Engineer: A lone tryptophan sits on a strand amid the helices and loops of this site on a galectin from Bacteroidia.

The target sequence is MVLSFNQNFPEKIINGTKIHTIHQDTTGRWKAGMKIQFATGARTEAYNQFHEAECTGVQDIEIRYTDMRGAVEIYIDGKHLGTWHRFMPPRSVNVADVLRLAVNDGFEGVTEFLNWFQRDFKGKVIHWTDVRY

The starting 67-residue minibinder is SKSPAQRRREYEREARLLKKIIKFLKELIAIELANPDKSEEDREYIRSLRSQLAEVEREYAEIVALL

Folding the sequences together gives this model.
């Protein structure tokens, strides 16, 4: 099955910096054992497959924007991973785990990750390594 | 199964990630320590950050030992 990416991610996927991706996957199509075809320009004439791997597992993710103070809660498989405070001196919970998630998804840090996921989000972490949260 | 070279690259990546986390935790702790009017909630937060830092430093040492 094809996963399509922004032009920022191919290098990070190839060099192993990005080891999973976060996708809505509303119908739950992704599961362990499936082949991943990594591409840019999906559904266009500029389609380009640049990498291939096997899906090693899928975890549920939920990102909740909880109040006006910039608190963002992250859940993996229904379990609280951590909370990030965007607009206050850092009162973030499990900062290490939240940062690990963001960097493993190919971002420089949590700020860039949340600039990508700016609203409530519910979906899947699609893995191609044995790293789990 | 993974080759020795592939396993080493994974450990090197993990080490780079852990160093980034360590740096960030140290920066957060420094910000909190600079506050002269710490509440008990502030002090609890510092303890939590220090606990996370200690754990990540242990993980880093373990990964470095495998390289």
């Amino acid at each position: 099955m094809v996963l399509s990416f922004n032009q920022n991610f191919p290098e990070k996927i190839i060099n192993g910096t990005k080891i999973h991706t976060i996708h809505q996957d509303t119908t739950g199509r992704w599961k362990a054992g499936m082949k991943i075809q990594f591409a840019t320009g999906a559904r266009t004439e500029a389609y380009n497959q640049f990498h291939e791997a096997e899906c090693t597992g899928v975890q549920d993710i939920e990102i909740r924007y909880t109040d006006m103070r910039g608190a963002v809660e992250i859940y993996i498989d229904g379990k609280h991973l951590g909370t990030w405070h965007r607009f206050m001196p850092p009162r973030s919970v499990n900062v290490a785990d939240v940062l690990r998630l963001a960097v493993n998804d190919g971002f420089e840090g949590v700020t860039e990750f949340l600039n990508w996921f700016q609203r409530d989000f519910k979906g899947k972490v699609i893995h191609w390594t044995d790293v789990r949260y | 199964s993974k080759s020795p070279a592939q396993r080493r690259r994974e450990y090197e990546r993990e080490a780079r990630l852990l160093k980034k986390i360590i740096k960030f935790l140290k920066e957060l702790i420094a910000i909190e320590l600079a506050n002269p009017d710490k509440s008990e909630e502030d002090r609890e937060y510092i303890r939590s950050l220090r606990s996370q830092l200690a754990e990540v430093e242990r993980e880093y040492a373990e990964i470095v030992a495998l390289l």

How do they meet?

Analyst: The binder's first helix lies against target Trp84, Val95, Leu99 and Val103, while its second reaches Pro90, Arg91 and Arg100. All structures and binding effects here are a model's predictions, presumably reasonable but not measured.

Engineer: Binder Phe24 rests against target Trp84, Val95 and Leu99, and binder Glu59 forms a salt bridge with target Arg100. Does binding rise after F24V with E59W?

Analyst: No, it is predicted to fall. Val24 reaches only target Leu99, and Trp59 finds no lasting partner. Lost hydrophobic coverage and lost charge pairing could both contribute.

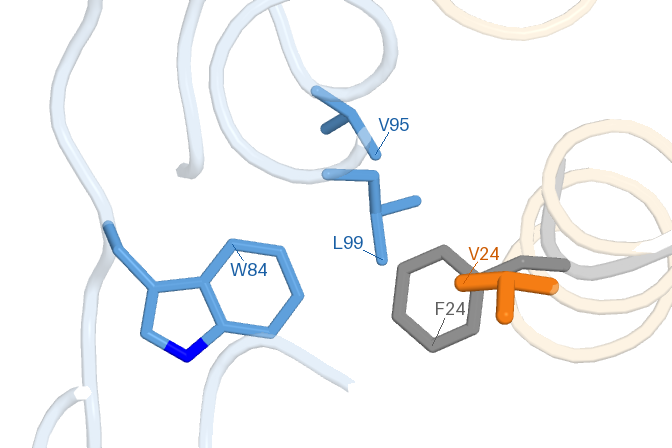
F24V beside target Trp84, Val95 and Leu99, with the old side chain gray, the new one orange and target residues blue. Each close-up shows one of several predicted models, with close polar atoms joined by dashes; only those that persist from model to model count as bonds in the text.

Engineer: Is the binder improved by E59M alone, replacing that partner of target Arg100?

Analyst: It appears not; predicted binding worsens sharply. Neutral Met59 makes no stable contact, suggesting that the charge pair matters. The contacts don't explain why this costs more than the double substitution.

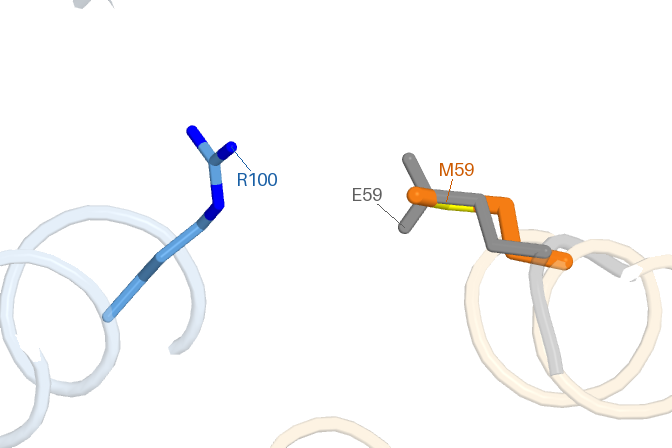
E59M beside target Arg100.

Engineer: Binder Arg13 touches target Gly16 and Ile19, hydrogen bonding to the Gly16 backbone. Verdict on R13N?

Analyst: Beneficial, by prediction, so this becomes the template, the design that further substitutions build on. Asn13 hydrogen bonds to the backbones of both target Asn15 and Gly16. A short amide seems to suit this loop.

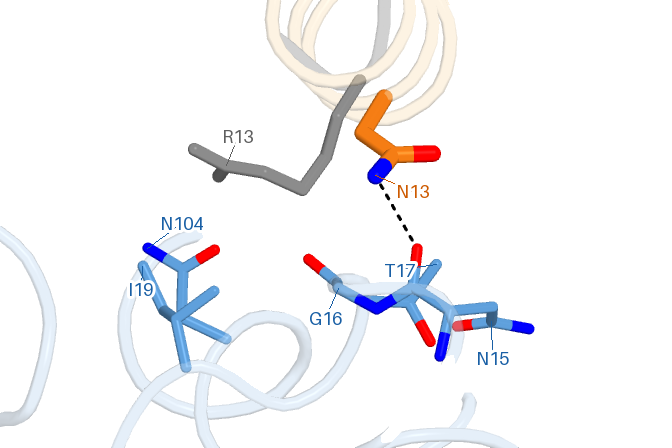
R13N beside target Asn15, Gly16 and Ile19.

Engineer: Binder Tyr45, on the second helix, lies against target Pro90 and Arg91 and hydrogen bonds to the Pro90 and Ser92 backbones. What would you expect Y45E to do to binding?

Analyst: Probably nothing, so the template stays. Glu45 keeps the packing without the hydrogen bonds. Binder Leu28 and Ile31 gain contacts with target Pro89 and Pro90 respectively, which may compensate.

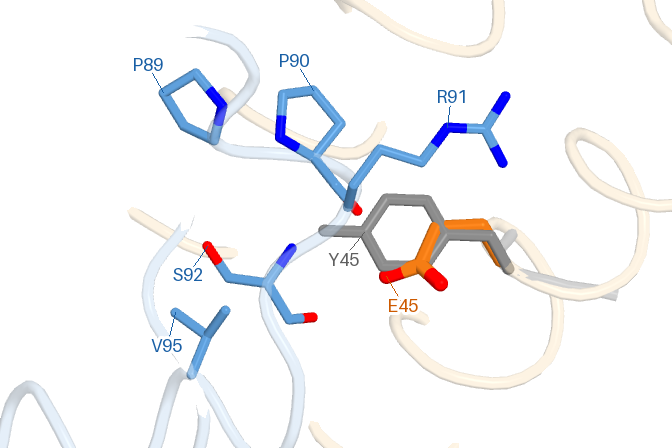
Y45E beside target Pro90, Arg91 and Ser92.

Engineer: Binder Leu25 sits against target Val95. Would swapping the template for the L25I variant improve our hit?

Analyst: No, a predicted setback. Ile25 only grazes target Val95 and Ala96. Branching closer to the backbone probably puts its bulk in a less useful place.

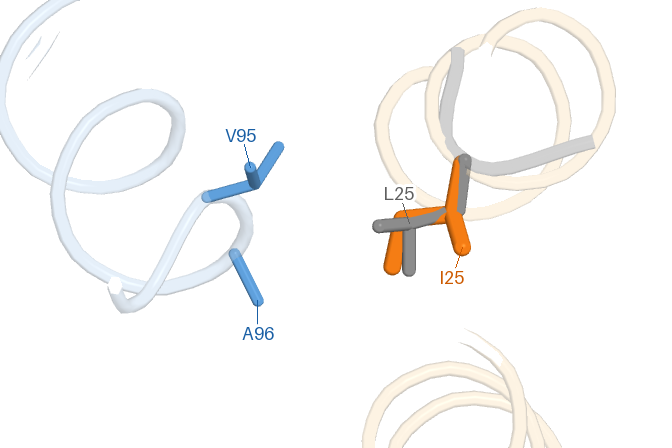
L25I beside target Val95 and Ala96.

Engineer: Binder Glu32 just brushes target Pro90 and Arg91. Does binding rise after E32K?

Analyst: No, computed binding falls. Lys32 settles against target Pro90, but binder Asp42 loses its salt bridge to target Arg91. The added positive charge may push that arginine away.

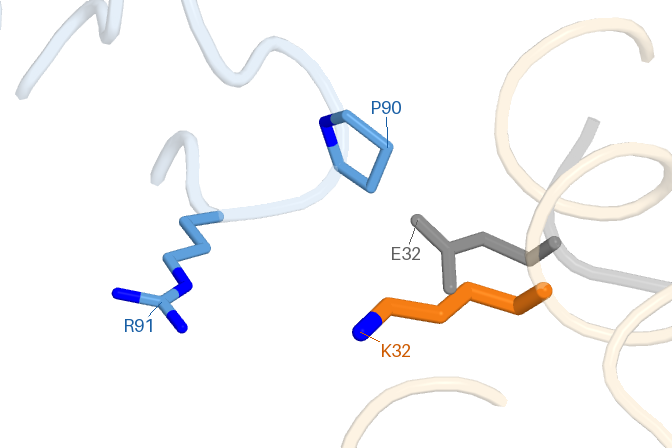
E32K beside target Pro90 and Arg91.

Engineer: Binder Leu18 makes only glancing contact with target Arg100. Is the binder improved by L18I?

Analyst: It appears not; modelled binding worsens. Ile18 touches that arginine just as lightly, so the contacts offer no explanation.

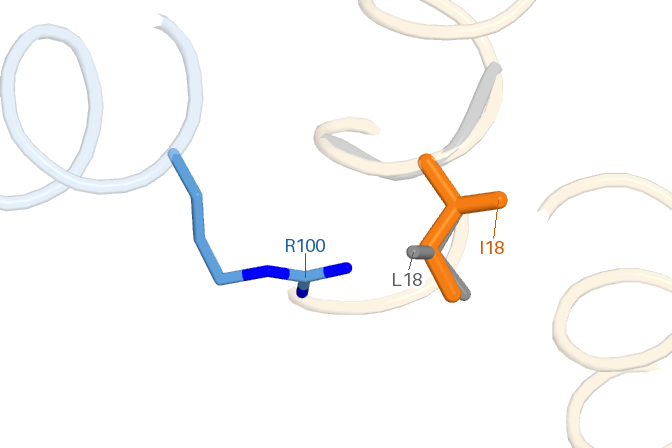
L18I beside target Arg100.

Engineer: Verdict on L18F, at that same spot skimming target Arg100?

Analyst: Strongly detrimental, in the prediction. Phe18 holds no contact with the target, and binder Glu59 loses its bridge to target Arg100. The ring may disturb that pairing, which would echo E59M.

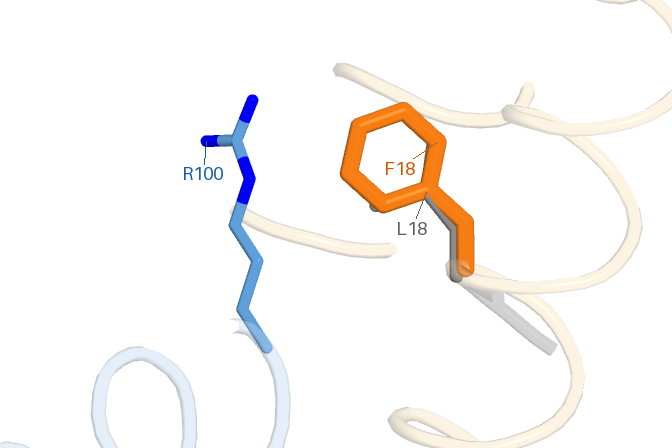
L18F beside target Arg100.

Engineer: In the template, binder Leu28 leans on target Val95. What would you expect from L28W?

Analyst: Probably weaker binding. Trp28 meets target Pro89 instead, binder Leu25 loses its packing with target Val95, and binder Lys20 loses its hydrogen bond to the target Glu108 backbone. The bulky ring may shift how the first helix sits.

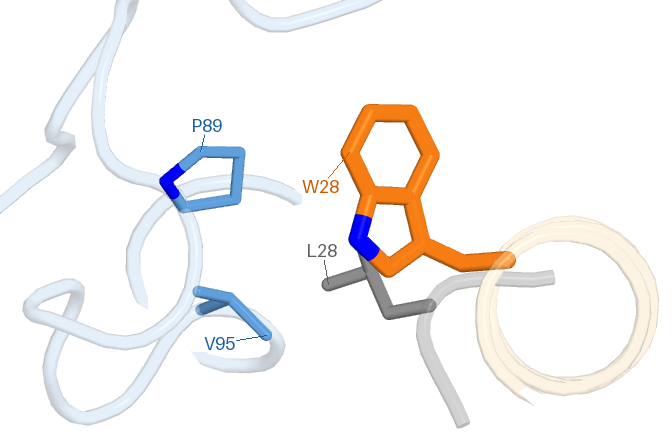
L28W beside target Pro89 and Val95.

Engineer: Binder Ile21 nestles among target Ala96, Leu99 and Arg100. Would swapping to I21Y improve our hit?

Analyst: No, a large predicted setback. The binder can't be placed reliably, so its new contacts are unknown. Tyrosine is plausibly too big for this space.

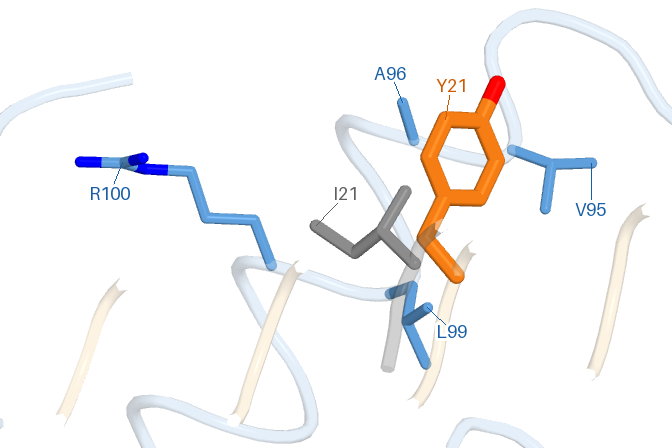
I21Y beside target Ala96, Leu99 and Arg100.

Engineer: Binder Arg16 grazes target Thr17, while binder Lys20 makes a salt bridge and a backbone hydrogen bond with target Glu108. Does binding rise after R16A with K20Y?

Analyst: Yes, it is predicted to rise, and both join R13N in the template. Ala16 has no steady partner. Tyr20 gives up the salt bridge, keeps the hydrogen bond and covers target Leu99 and Val103. A ring with a polar tip seems well suited there, though neither substitution is tested alone.

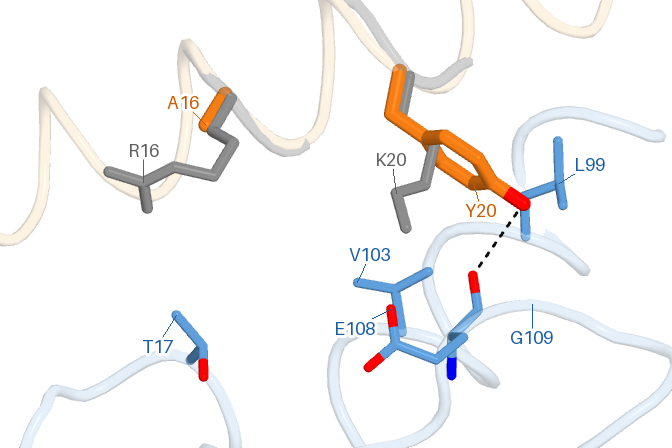
K20Y and R16A beside target Thr17, Leu99, Val103 and Glu108.

Engineer: Binder Tyr45 now rests only on target Arg91. Is the binder improved by Y45F?

Analyst: It appears so in the prediction, and the template takes it on. Phe45 lies against target Pro89, Pro90 and Ser92. Binder Glu41, Leu49 and Gln52 gain packing with target Pro90, Val95 and Ala96 respectively. In exchange, binder Leu25 and Leu28 loosen from target Val95, and binder Asp42 loses its bridge to target Arg91. Removing the hydroxyl may let the ring settle on the prolines and reseat the second helix.

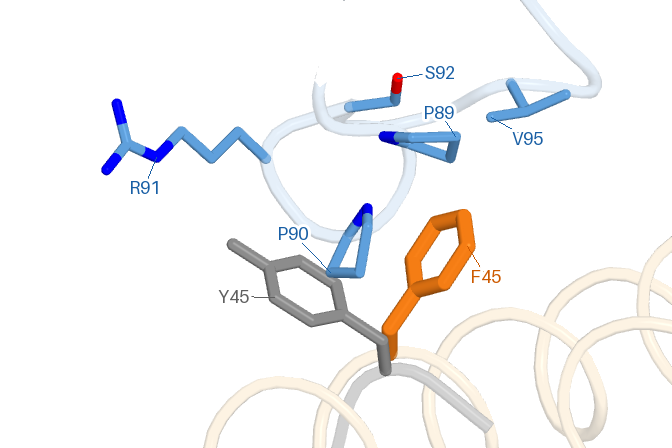
Y45F beside target Pro89, Pro90, Arg91 and Ser92.

Engineer: Binder Phe24 still covers target Trp84, Val95 and Leu99, while binder Leu25 skims target Val95 and Ala96. Verdict on F24R with L25K?

Analyst: Strongly detrimental, as computed, with no trustworthy placement of the binder. Burying positive charges against a hydrophobic patch is probably costly, but the blame can't be divided between them.

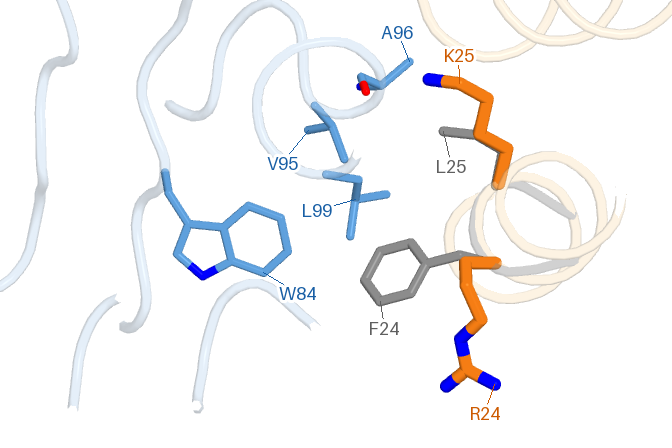
F24R and L25K, laid onto the earlier design's pose, beside target Trp84, Val95, Ala96 and Leu99.

Engineer: Binder Lys2, in a loop, pairs with target Asp130, and binder Phe45 contacts target Pro89, Pro90 and Ser92. What would you expect K2M with F45Y to do to binding?

Analyst: Probably weaken it. Met2 loses the salt bridge. Tyr45 returns to target Arg91 and hydrogen bonds to the Pro90 and Ser92 backbones. The packing gained by binder Glu41, Leu49 and Gln52 disappears, although binder Leu25 and Leu28 regain target Val95 and binder Glu32 pairs with target Arg91. This fits a preference for phenylalanine, but K2M may also contribute.

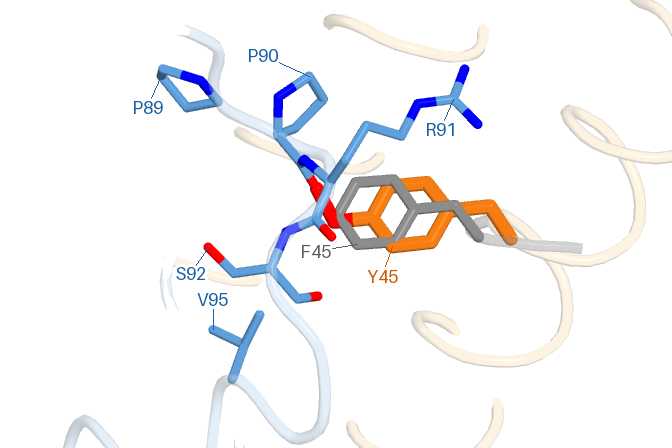
F45Y beside target Pro89, Pro90, Arg91 and Ser92.

Engineer: Binder Leu18 still only brushes target Arg100. Would swapping the template for L18N improve our hit?

Analyst: No, it's predicted to be a lateral change, so leucine stays. Asn18 hydrogen bonds to target Arg100, while binder Leu49 loses contact with target Val95. The gain and loss may cancel.

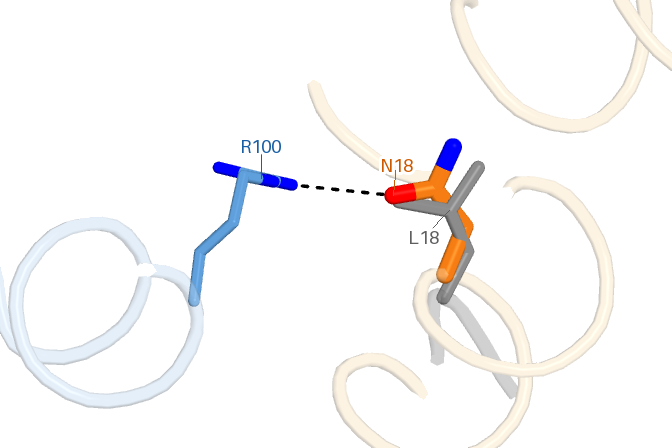
L18N beside target Arg100.

Engineer: Binder Leu25 lightly touches target Val95 and Ala96, and binder Val56 grazes target Ala96 and Arg100. Does binding rise after L25Y with V56F?

Analyst: No, predicted binding falls steeply. Both rings press on target Ala96, Tyr25 also meets target Val95, and binder Asp42 regains its bridge to target Arg91. However, binder Glu41 loses target Pro90, and binder Phe45 loses target Pro89 and Ser92. Together, the larger side chains may lever the second helix away from the prolines.

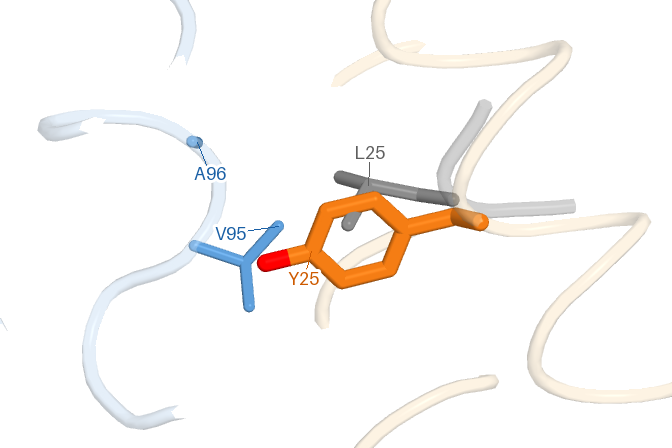
L25Y beside target Val95 and Ala96.

Engineer: Which design comes out best overall?

Analyst: The one carrying R13N, R16A, K20Y and Y45F. It is predicted to be far better than the start, with a confidently modelled interface.

Its sequence is SKSPAQRRREYENEAALLKYIIKFLKELIAIELANPDKSEEDREFIRSLRSQLAEVEREYAEIVALL

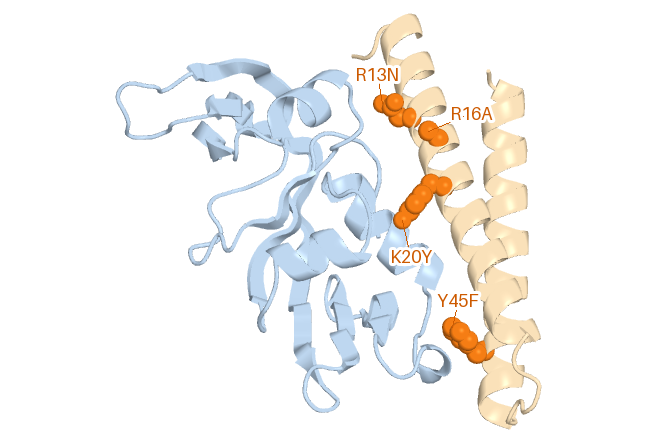
The final complex, with the target pale blue, the binder pale orange and side chains that differ from the start as orange spheres.

Engineer: What does this target want from a binder?

Analyst: The predictions favor a hydrophobic face of binder Leu17, Tyr20, Ile21 and Phe24 over target Trp84 and the helix from Val95 to Val103, with the tyrosine also bonding to the target Glu108 backbone. On the binder's second helix, they favor a nonpolar ring at 45 against target Pro89 and Pro90, supported by binder Glu41, Leu49 and Gln52.

Around that core, they favor a short amide at binder position 13 for the target's loop backbone and an acid at 59 for target Arg100. Binder Lys2 keeps its pairing with target Asp130, though its separate value is untested.

They disfavor larger rings at binder positions 18, 21 and 28, or at 25 and 56 together, as well as isoleucine at 18 or 25, lysine at 32, and positive charges at 24 and 25 together. A new contact should always be weighed against those it displaces.